Mutating a minibinder against a HigA family antidote protein

The target was the HigA family addiction module antidote protein from Bifidobacterium.

Target sequence: MFDSSTTTDETTSVVSDNTKSMSPAHDSPASANETAGVAMTDLLSTPGEILEEEFLSPLGISHYRLAKSIGVSQSAISDIIHGRRAITARMSLLLGMALGTGPHFWMNLQSTYDLKKAEAEGIPTIEPLIRKNA

Starting binder: QEPILLELYRLLENGAPPEEVIELYKEYYKEYRKDRGEEAREKFLRRFLIIMEQFGFTEEELEAILRQ

Computed backbone of the complex, before any changes:
């Protein structure tokens, strides 16, 4: 589904994602992770995906080596990578030292992800309590 | 040897002109995608946009530049 594109044919192939939604688990309860806004969040990388795919995997750093280097459990690293656990300020400091990004990089990725995900899921417009002068 | 996103981030952190960083991103984008899939290319773009937002660029500004 991609769009395929014009270019041809490669197809594709792409369709695979949508095929999945056409199949059956008819009782998909929320499609929350699959539909409209969720499709956008599926394209939105979690900080854990960025950690794994842009840092650890290309550098050959295992989850075990990272966890040992920064003094956390391997399950903490795995939970972050799989999106089950948010990056806290403490973890941002530790990852920043180990990976050379500085203290804000990972925390900023997390906050950006959280905001974009919330916006994609829908947020009402509200009237501000603090107004701008003039 | 550095991760691509880290290299781009450090250039911005050190004050490199955004135009130079965008051109370098475009060169990496071509190589990043040679054997991956369209989804990986889109994710790489979105990750670059997130990095640029940390330096005050809006997603809209960047999309306009990149669509050039």
């Amino acid at each position: 589904m991609f769009d395929s594109s014009t270019t041809t044919d490669e197809t594709t192939s792409v369709v695979s994602d949508n095929t999945k939604s056409m199949s059956p688990a008819h009782d998909s309860p929320a499609s929350a992770n699959e539909t409209a806004g969720v499709a956008m969040t599926d394209l939105l990388s979690t900080p854990g995906e960025i950690l794994e795919e842009e840092f650890l995997s290309p550098l050959g750093i295992s989850h075990y080596r990272l966890a040992k280097s920064i003094g956390v459990s391997q399950s903490a690293i795995s939970d972050i990578i799989h999106g089950r656990r948010a990056i806290t300020a403490r973890m941002s400091l530790l990852l920043g030292m180990a990976l050379g990004t500085g203290p804000h990089f990972w925390m900023n990725l997390q906050s950006t992800y959280d905001l974009k995900k919330a916006e994609a899921e829908g947020i009402p417009t509200i009237e501000p309590l603090i107004r701008k002068n003039a | 040897q550095e991760p691509i996103l880290l290299e781009l981030y450090r250039l911005l952190e050190n004050g490199a002109p955004p135009e130079e960083v965008i051109e370098l991103y475009k060169e990496y984008y071509k190589e990043y995608r040679k054997d991956r899939g369209e989804e990986a290319r889109e994710k790489f773009l979105r990750r670059f946009l997130i990095i640029m937002e940390q330096f005050g660029f809006t997603e809209e500004e960047l999309e306009a530049i990149l669509r050039q």

All structures and changes in binding described here came from prediction, not from measurement.

Step 1. When E53Q was introduced, the predicted complex was weaker than with the starting binder, the first reference. E53, in binder helix 3, had formed a salt bridge with target K116. Glutamine offered only a hydrogen bond, so the lost charge attraction probably mattered in this pose.

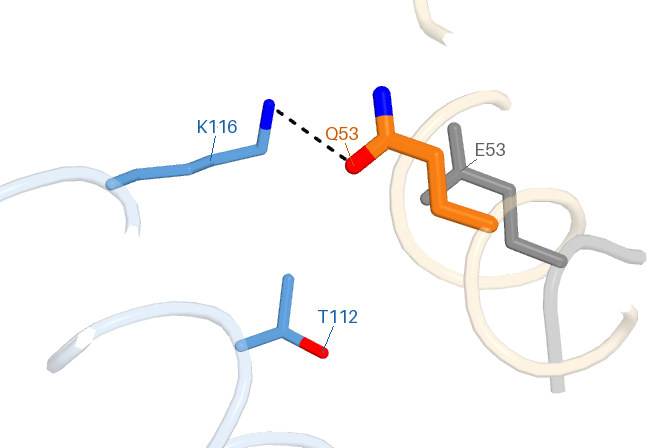
E53Q near target T112 and K116, with the old side chain gray, the new one orange and target residues blue. These views use one predicted model apiece and draw its polar contacts as dashes; a bond that most other predictions lack is treated as absent in the text.

Step 2. The predicted affinity of the L6I variant came out far behind the reference. In helix 1, isoleucine packed against target F55 and T101 just as leucine had, so the contacts did not explain the loss. Isoleucine branches closer to the backbone, which may have suited this spot poorly.

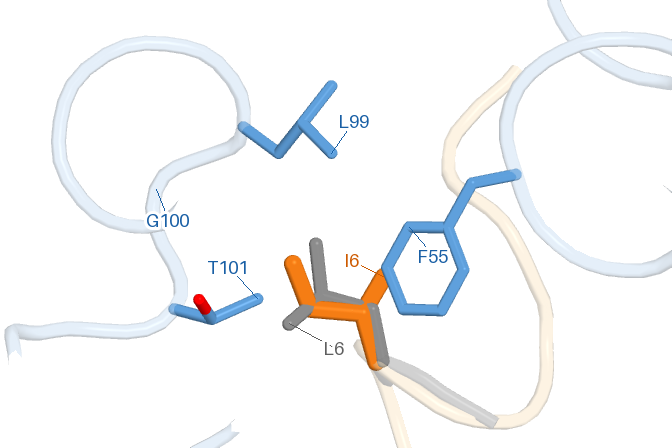
L6I near target F55 and T101, with the old binder laid onto the new pose.

Step 3. With L24A+R47D, predicted affinity fell far below the reference. Position 24, in helix 2, made no lasting target contact. R47, in helix 3, had hydrogen-bonded to target S45, lain against S45, I50 and E54, and formed salt bridges with E53 and E54. Aspartate still reached S45 and I50 but put negative charge beside E54. Charge reversal was the likely cause, although it was not tested alone.

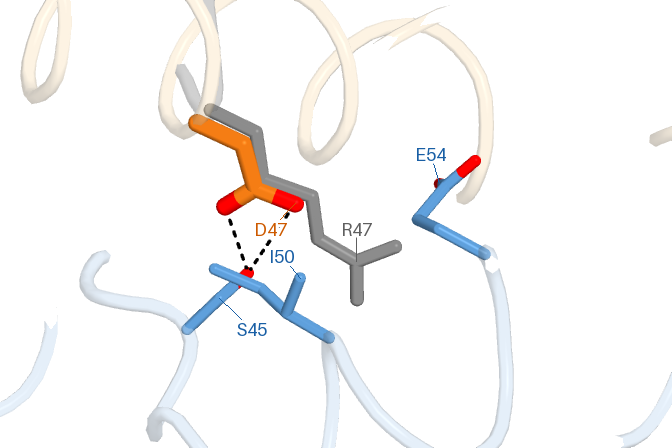
R47D near target S45, I50 and E54, with the old binder laid onto the new pose.

Step 4. When L6V was introduced, the modelled complex was much weaker. Valine kept the contact with target F55 but lost T101, and binder E59 lost its salt bridge to target K116. Like isoleucine, valine branches near the backbone, suggesting that leucine's shape mattered as well as its hydrophobicity.

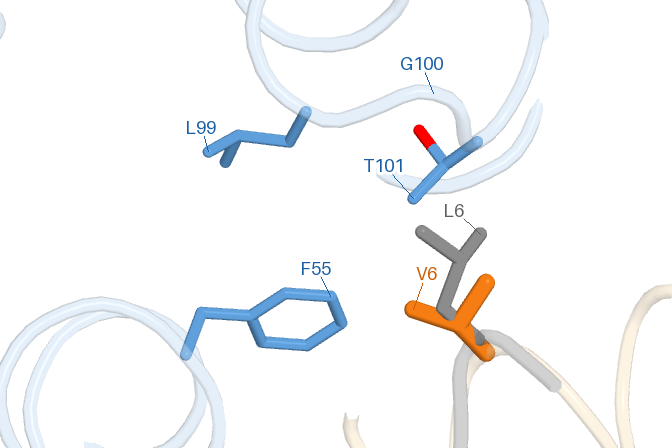
L6V near target F55 and T101.

Step 5. The predicted affinity of the P3S+K30P variant came out ahead, and it became the reference. In the N-terminal loop, P3 had rested on target F55 and L59. Serine kept L59 and hydrogen-bonded to the E54 backbone, which proline cannot do. Position 30, in helix 2, stayed off the interface. As the pose shifted, binder Y9 and Q54 gained hydrogen bonds to the backbone of target T101 and F105, respectively, while binder L6 left T101 and R10 left G100. Neither mutation could be credited separately.

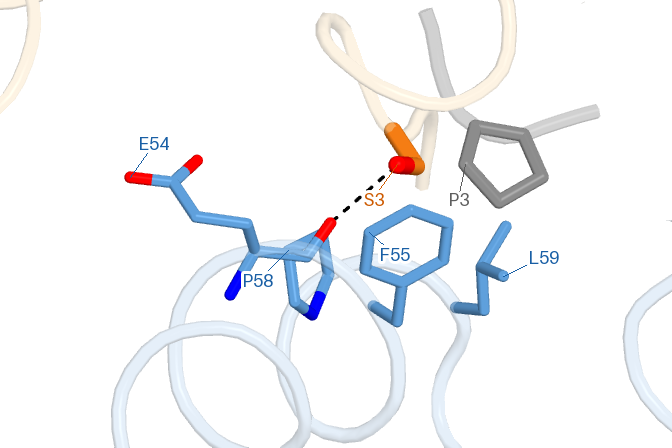
P3S near target E54, F55 and L59.

Step 6. With R47I, predicted affinity dropped far below the reference. No reliable pose emerged, so the new contacts were unknown. Isoleucine can supply neither arginine's hydrogen bond to target S45 nor its salt bridges to E53 and E54, suggesting that these polar interactions anchored the binder.

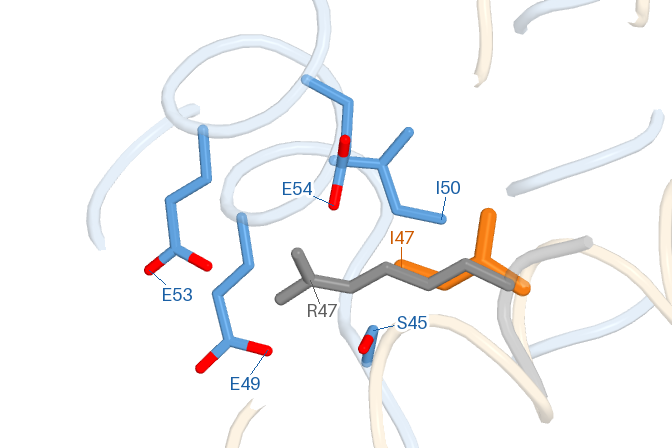
R47I near target S45, E53 and E54, with the variant laid onto the earlier design's pose.

Step 7. When E2Y+Y29I was introduced, the predicted complex was tighter, and both mutations were carried forward. Loop residue E2 had only grazed target P58 and L59, whereas Y2 formed a backbone-to-backbone hydrogen bond with P58. Because that bond did not use the ring, tyrosine may have helped by positioning the loop. Binder I50 also gained packing against target K116. Position 29, in helix 2, had no stable target contact, but an indirect contribution remained possible.

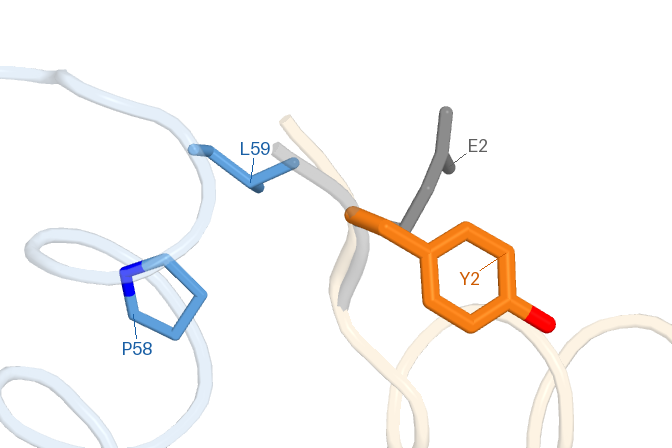
E2Y near target P58 and L59, with the old binder laid onto the new pose.

Step 8. The computed affinity of the Q54K variant came out behind the reference. Q54, in helix 3, had packed against target F105 and N108 and hydrogen-bonded to the F105 backbone. Lysine kept N108 but exchanged the F105 contacts for a hydrogen bond to T112, and binder L5 lost its contact with target F55. A neutral amide seemed to suit this site better than a long, charged side chain.

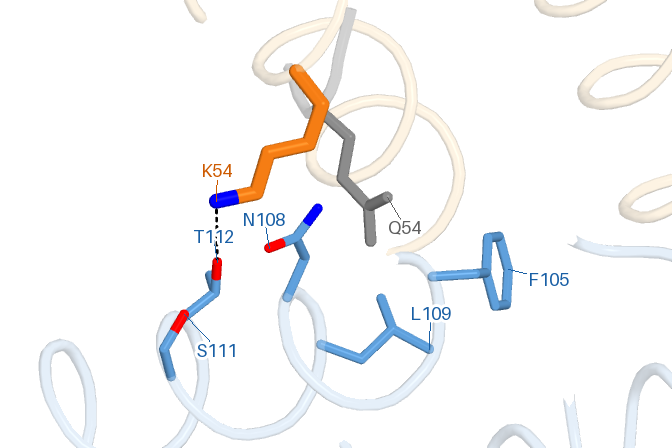
Q54K near target F105, N108 and T112.

Step 9. With E38N, predicted affinity roughly matched the reference, which was retained. E38, in helix 3, had only brushed target F2, and asparagine made no persistent contact. So marginal an interaction apparently contributed little.

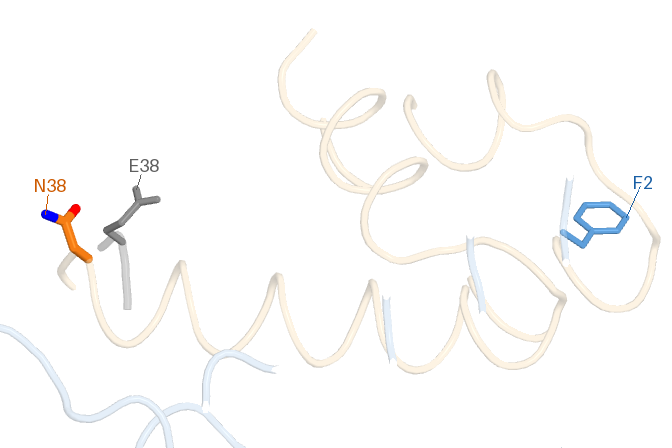
E38N near target F2.

Step 10. When E39G+K43T was introduced, predicted binding was essentially no different, and the reference stood. In helix 3, glycine gave up E39's slight contact with target L43. Threonine lost K43's salt bridge to target E49 and scarcely reached S45. Binder Y32 and R36 gained contacts around target E53 and E54, possibly offsetting these losses and others at binder Y2, L5 and F44.

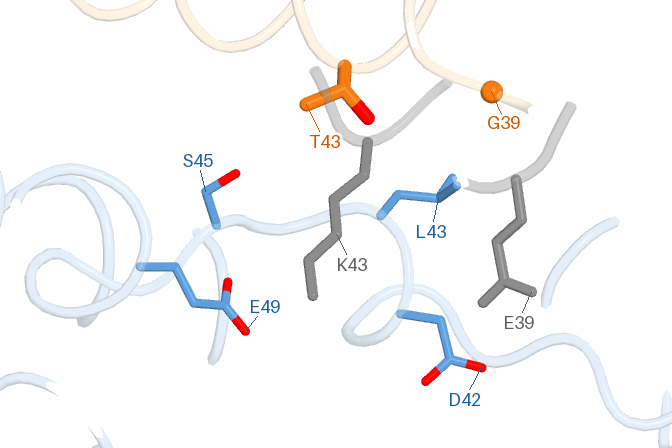
E39G+K43T near target L43, S45 and E49.

Step 11. The predicted affinity of the Y9N+Q54A variant came out far behind the reference. In helix 1, asparagine preserved Y9's hydrogen bond to the target T101 backbone and its contacts with T101 and F105. Alanine lost Q54's hold on F105, instead touching N108 and L109 and bonding to N108 through its own backbone. Binder Y2 and S3 also lost contact with target P58 and L59. Smaller side chains probably covered F105 less well, but their individual effects were unresolved.

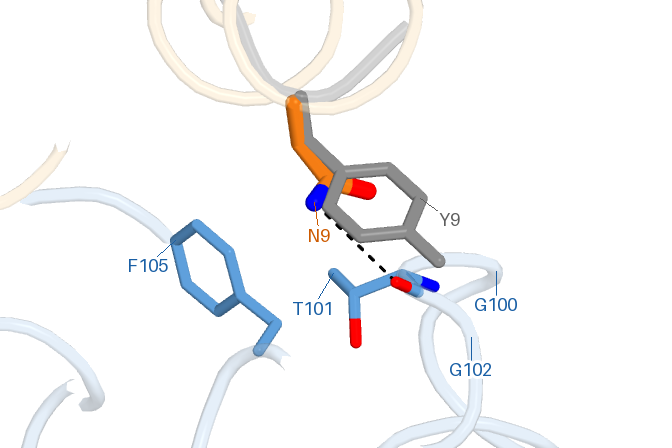
Y9N near target T101 and F105.

Step 12. With L6A+R47H, predicted affinity decreased sharply relative to the reference. Alanine still touched target F55, though it has less surface to offer than leucine. Histidine hydrogen-bonded to target S45 and E54 but, being shorter and mostly uncharged, did not reproduce arginine's salt bridges. Both positions had already proved sensitive, so either mutation could have been responsible.

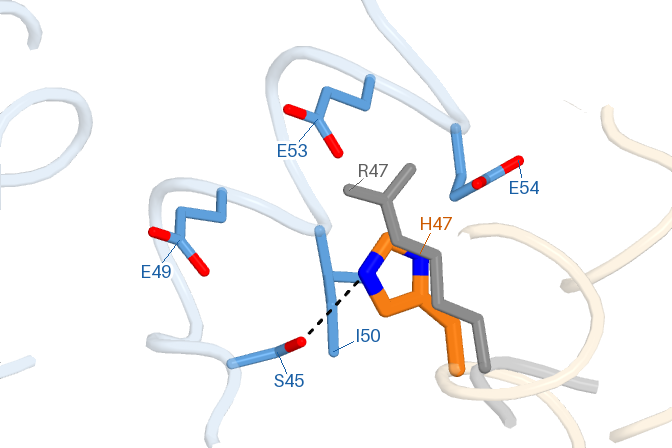
R47H near target S45, E53 and E54.

Step 13. When F44L was introduced, the modelled complex was tighter, and this variant became the reference. F44, in helix 3, had packed against target E54, which leucine hardly touched. Instead, binder Y32 packed against E54 and R36 hydrogen-bonded to the target E53 backbone. Removing the bulky ring may have let these helix 2 residues approach the acidic patch. That apparently outweighed the loss of binder K43's salt bridge to E49 and binder Q54's packing on F105.

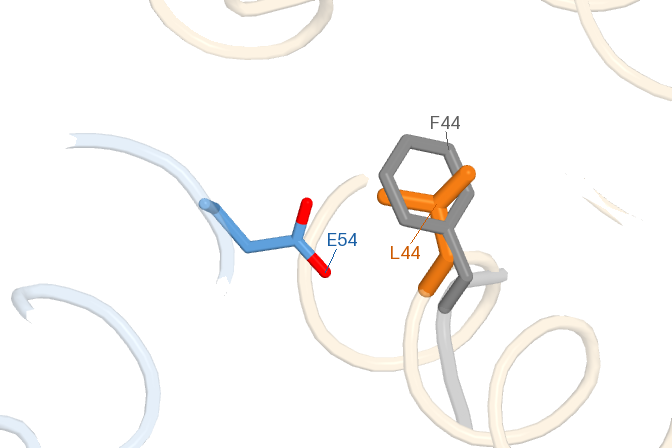
F44L near target E54.

Step 14. The predicted affinity of the Y25F+I51V variant came out behind the reference. Position 25, in helix 2, lay outside the interface, and valine, in helix 3, still met target F105 as I51 had. However, binder Y32 and R36 lost contacts with target E54 and E53. Either mutation might have disturbed the placement of helix 2.

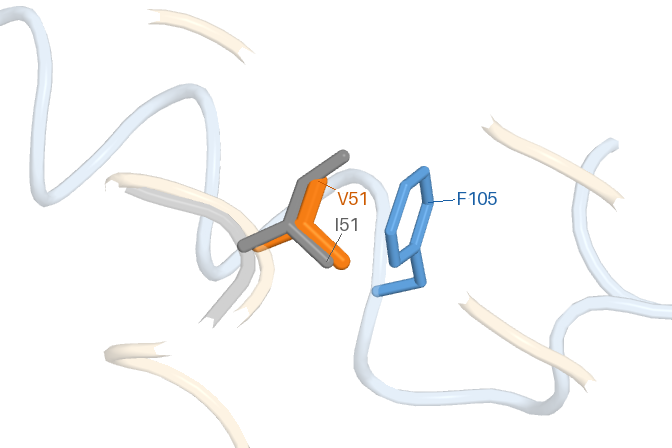
I51V near target F105, with the old binder laid onto the new pose.

Step 15. With Q1G, predicted affinity decreased relative to the reference. The terminal glutamine had rested on target L59 and hydrogen-bonded to the G60 backbone, whereas glycine only skimmed P58 and L59. Binder R36 and I50 also lost contacts with target E53 and K116. The glutamine may have helped to steady the pose.

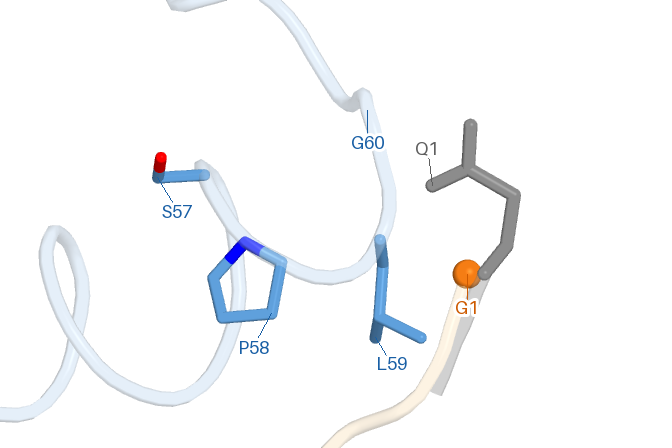
Q1G near target P58, L59 and G60.

Step 16. When E53T was introduced, predicted binding was about the same, and the reference was kept. Binder E53 now barely reached target K116, and threonine made no regular contact. Unlike in step 1, there was no salt bridge to lose, which probably explained the tolerance.

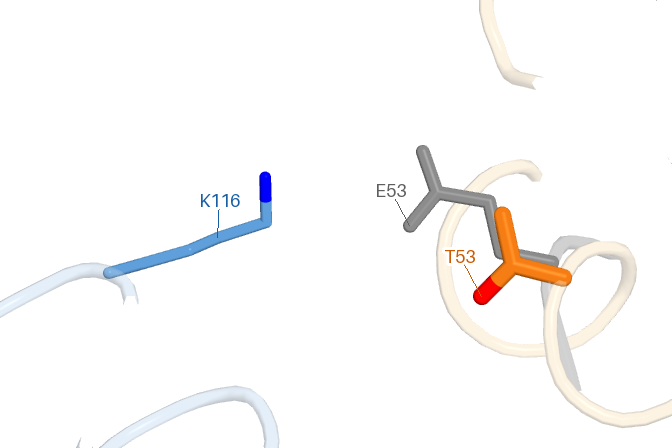
E53T near target K116.

Step 17. The predicted affinity of the Q1G+L45A variant came out about even with the reference, which was retained. Glycine again gave up the packing on target L59 and the bond to G60, while position 45, in helix 3, had no consistent target contact. L45A may have offset the loss seen in step 15, but the contacts did not show how.

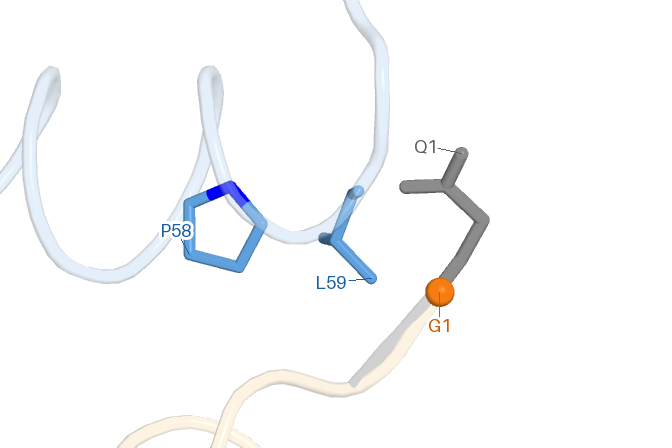
Q1G near target P58 and L59, with the old binder laid onto the new pose.

The best design was that of step 13, carrying E2Y+P3S+Y29I+K30P+F44L. It had a confidently modelled interface and was predicted to bind far better than the starting binder.

Final binder: QYSILLELYRLLENGAPPEEVIELYKEYIPEYRKDRGEEAREKLLRRFLIIMEQFGFTEEELEAILRQ

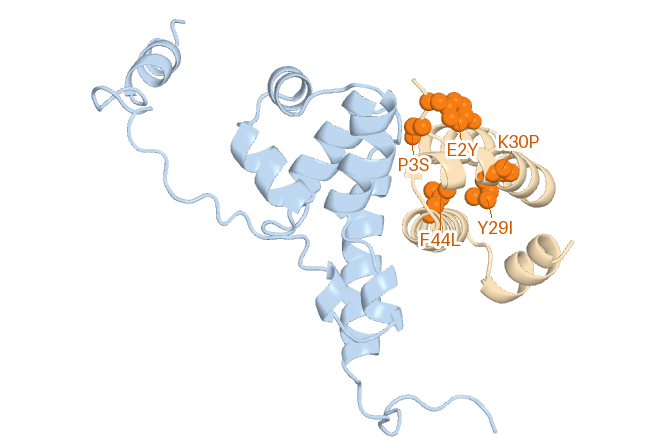
The final complex, with the target pale blue, the binder pale orange and side chains that differ from the start as orange spheres.

The predictions favored a binder with arginine at position 47, its long, positive side chain reaching target S45, E53 and E54. Beside that acidic patch, they preferred leucine to phenylalanine at binder position 44, with Y32 and R36 making polar contacts. Against target F55 they favored leucine at position 6. Around target F105 and N108, the best design kept Y9, I51 and Q54, although only position 54 was varied alone. Its N-terminal Q1, Y2 and S3 hydrogen-bonded to the target backbone at G60, P58 and E54.

The changes to avoid, according to the predictions, were an acidic or uncharged residue at binder position 47, isoleucine or valine at 6, lysine at 54, and shrinking 9 and 54 together. Binder positions 38, 39 and 43 tolerated the replacements tried, and a negative charge at binder position 53 appeared useful only while it could pair with target K116.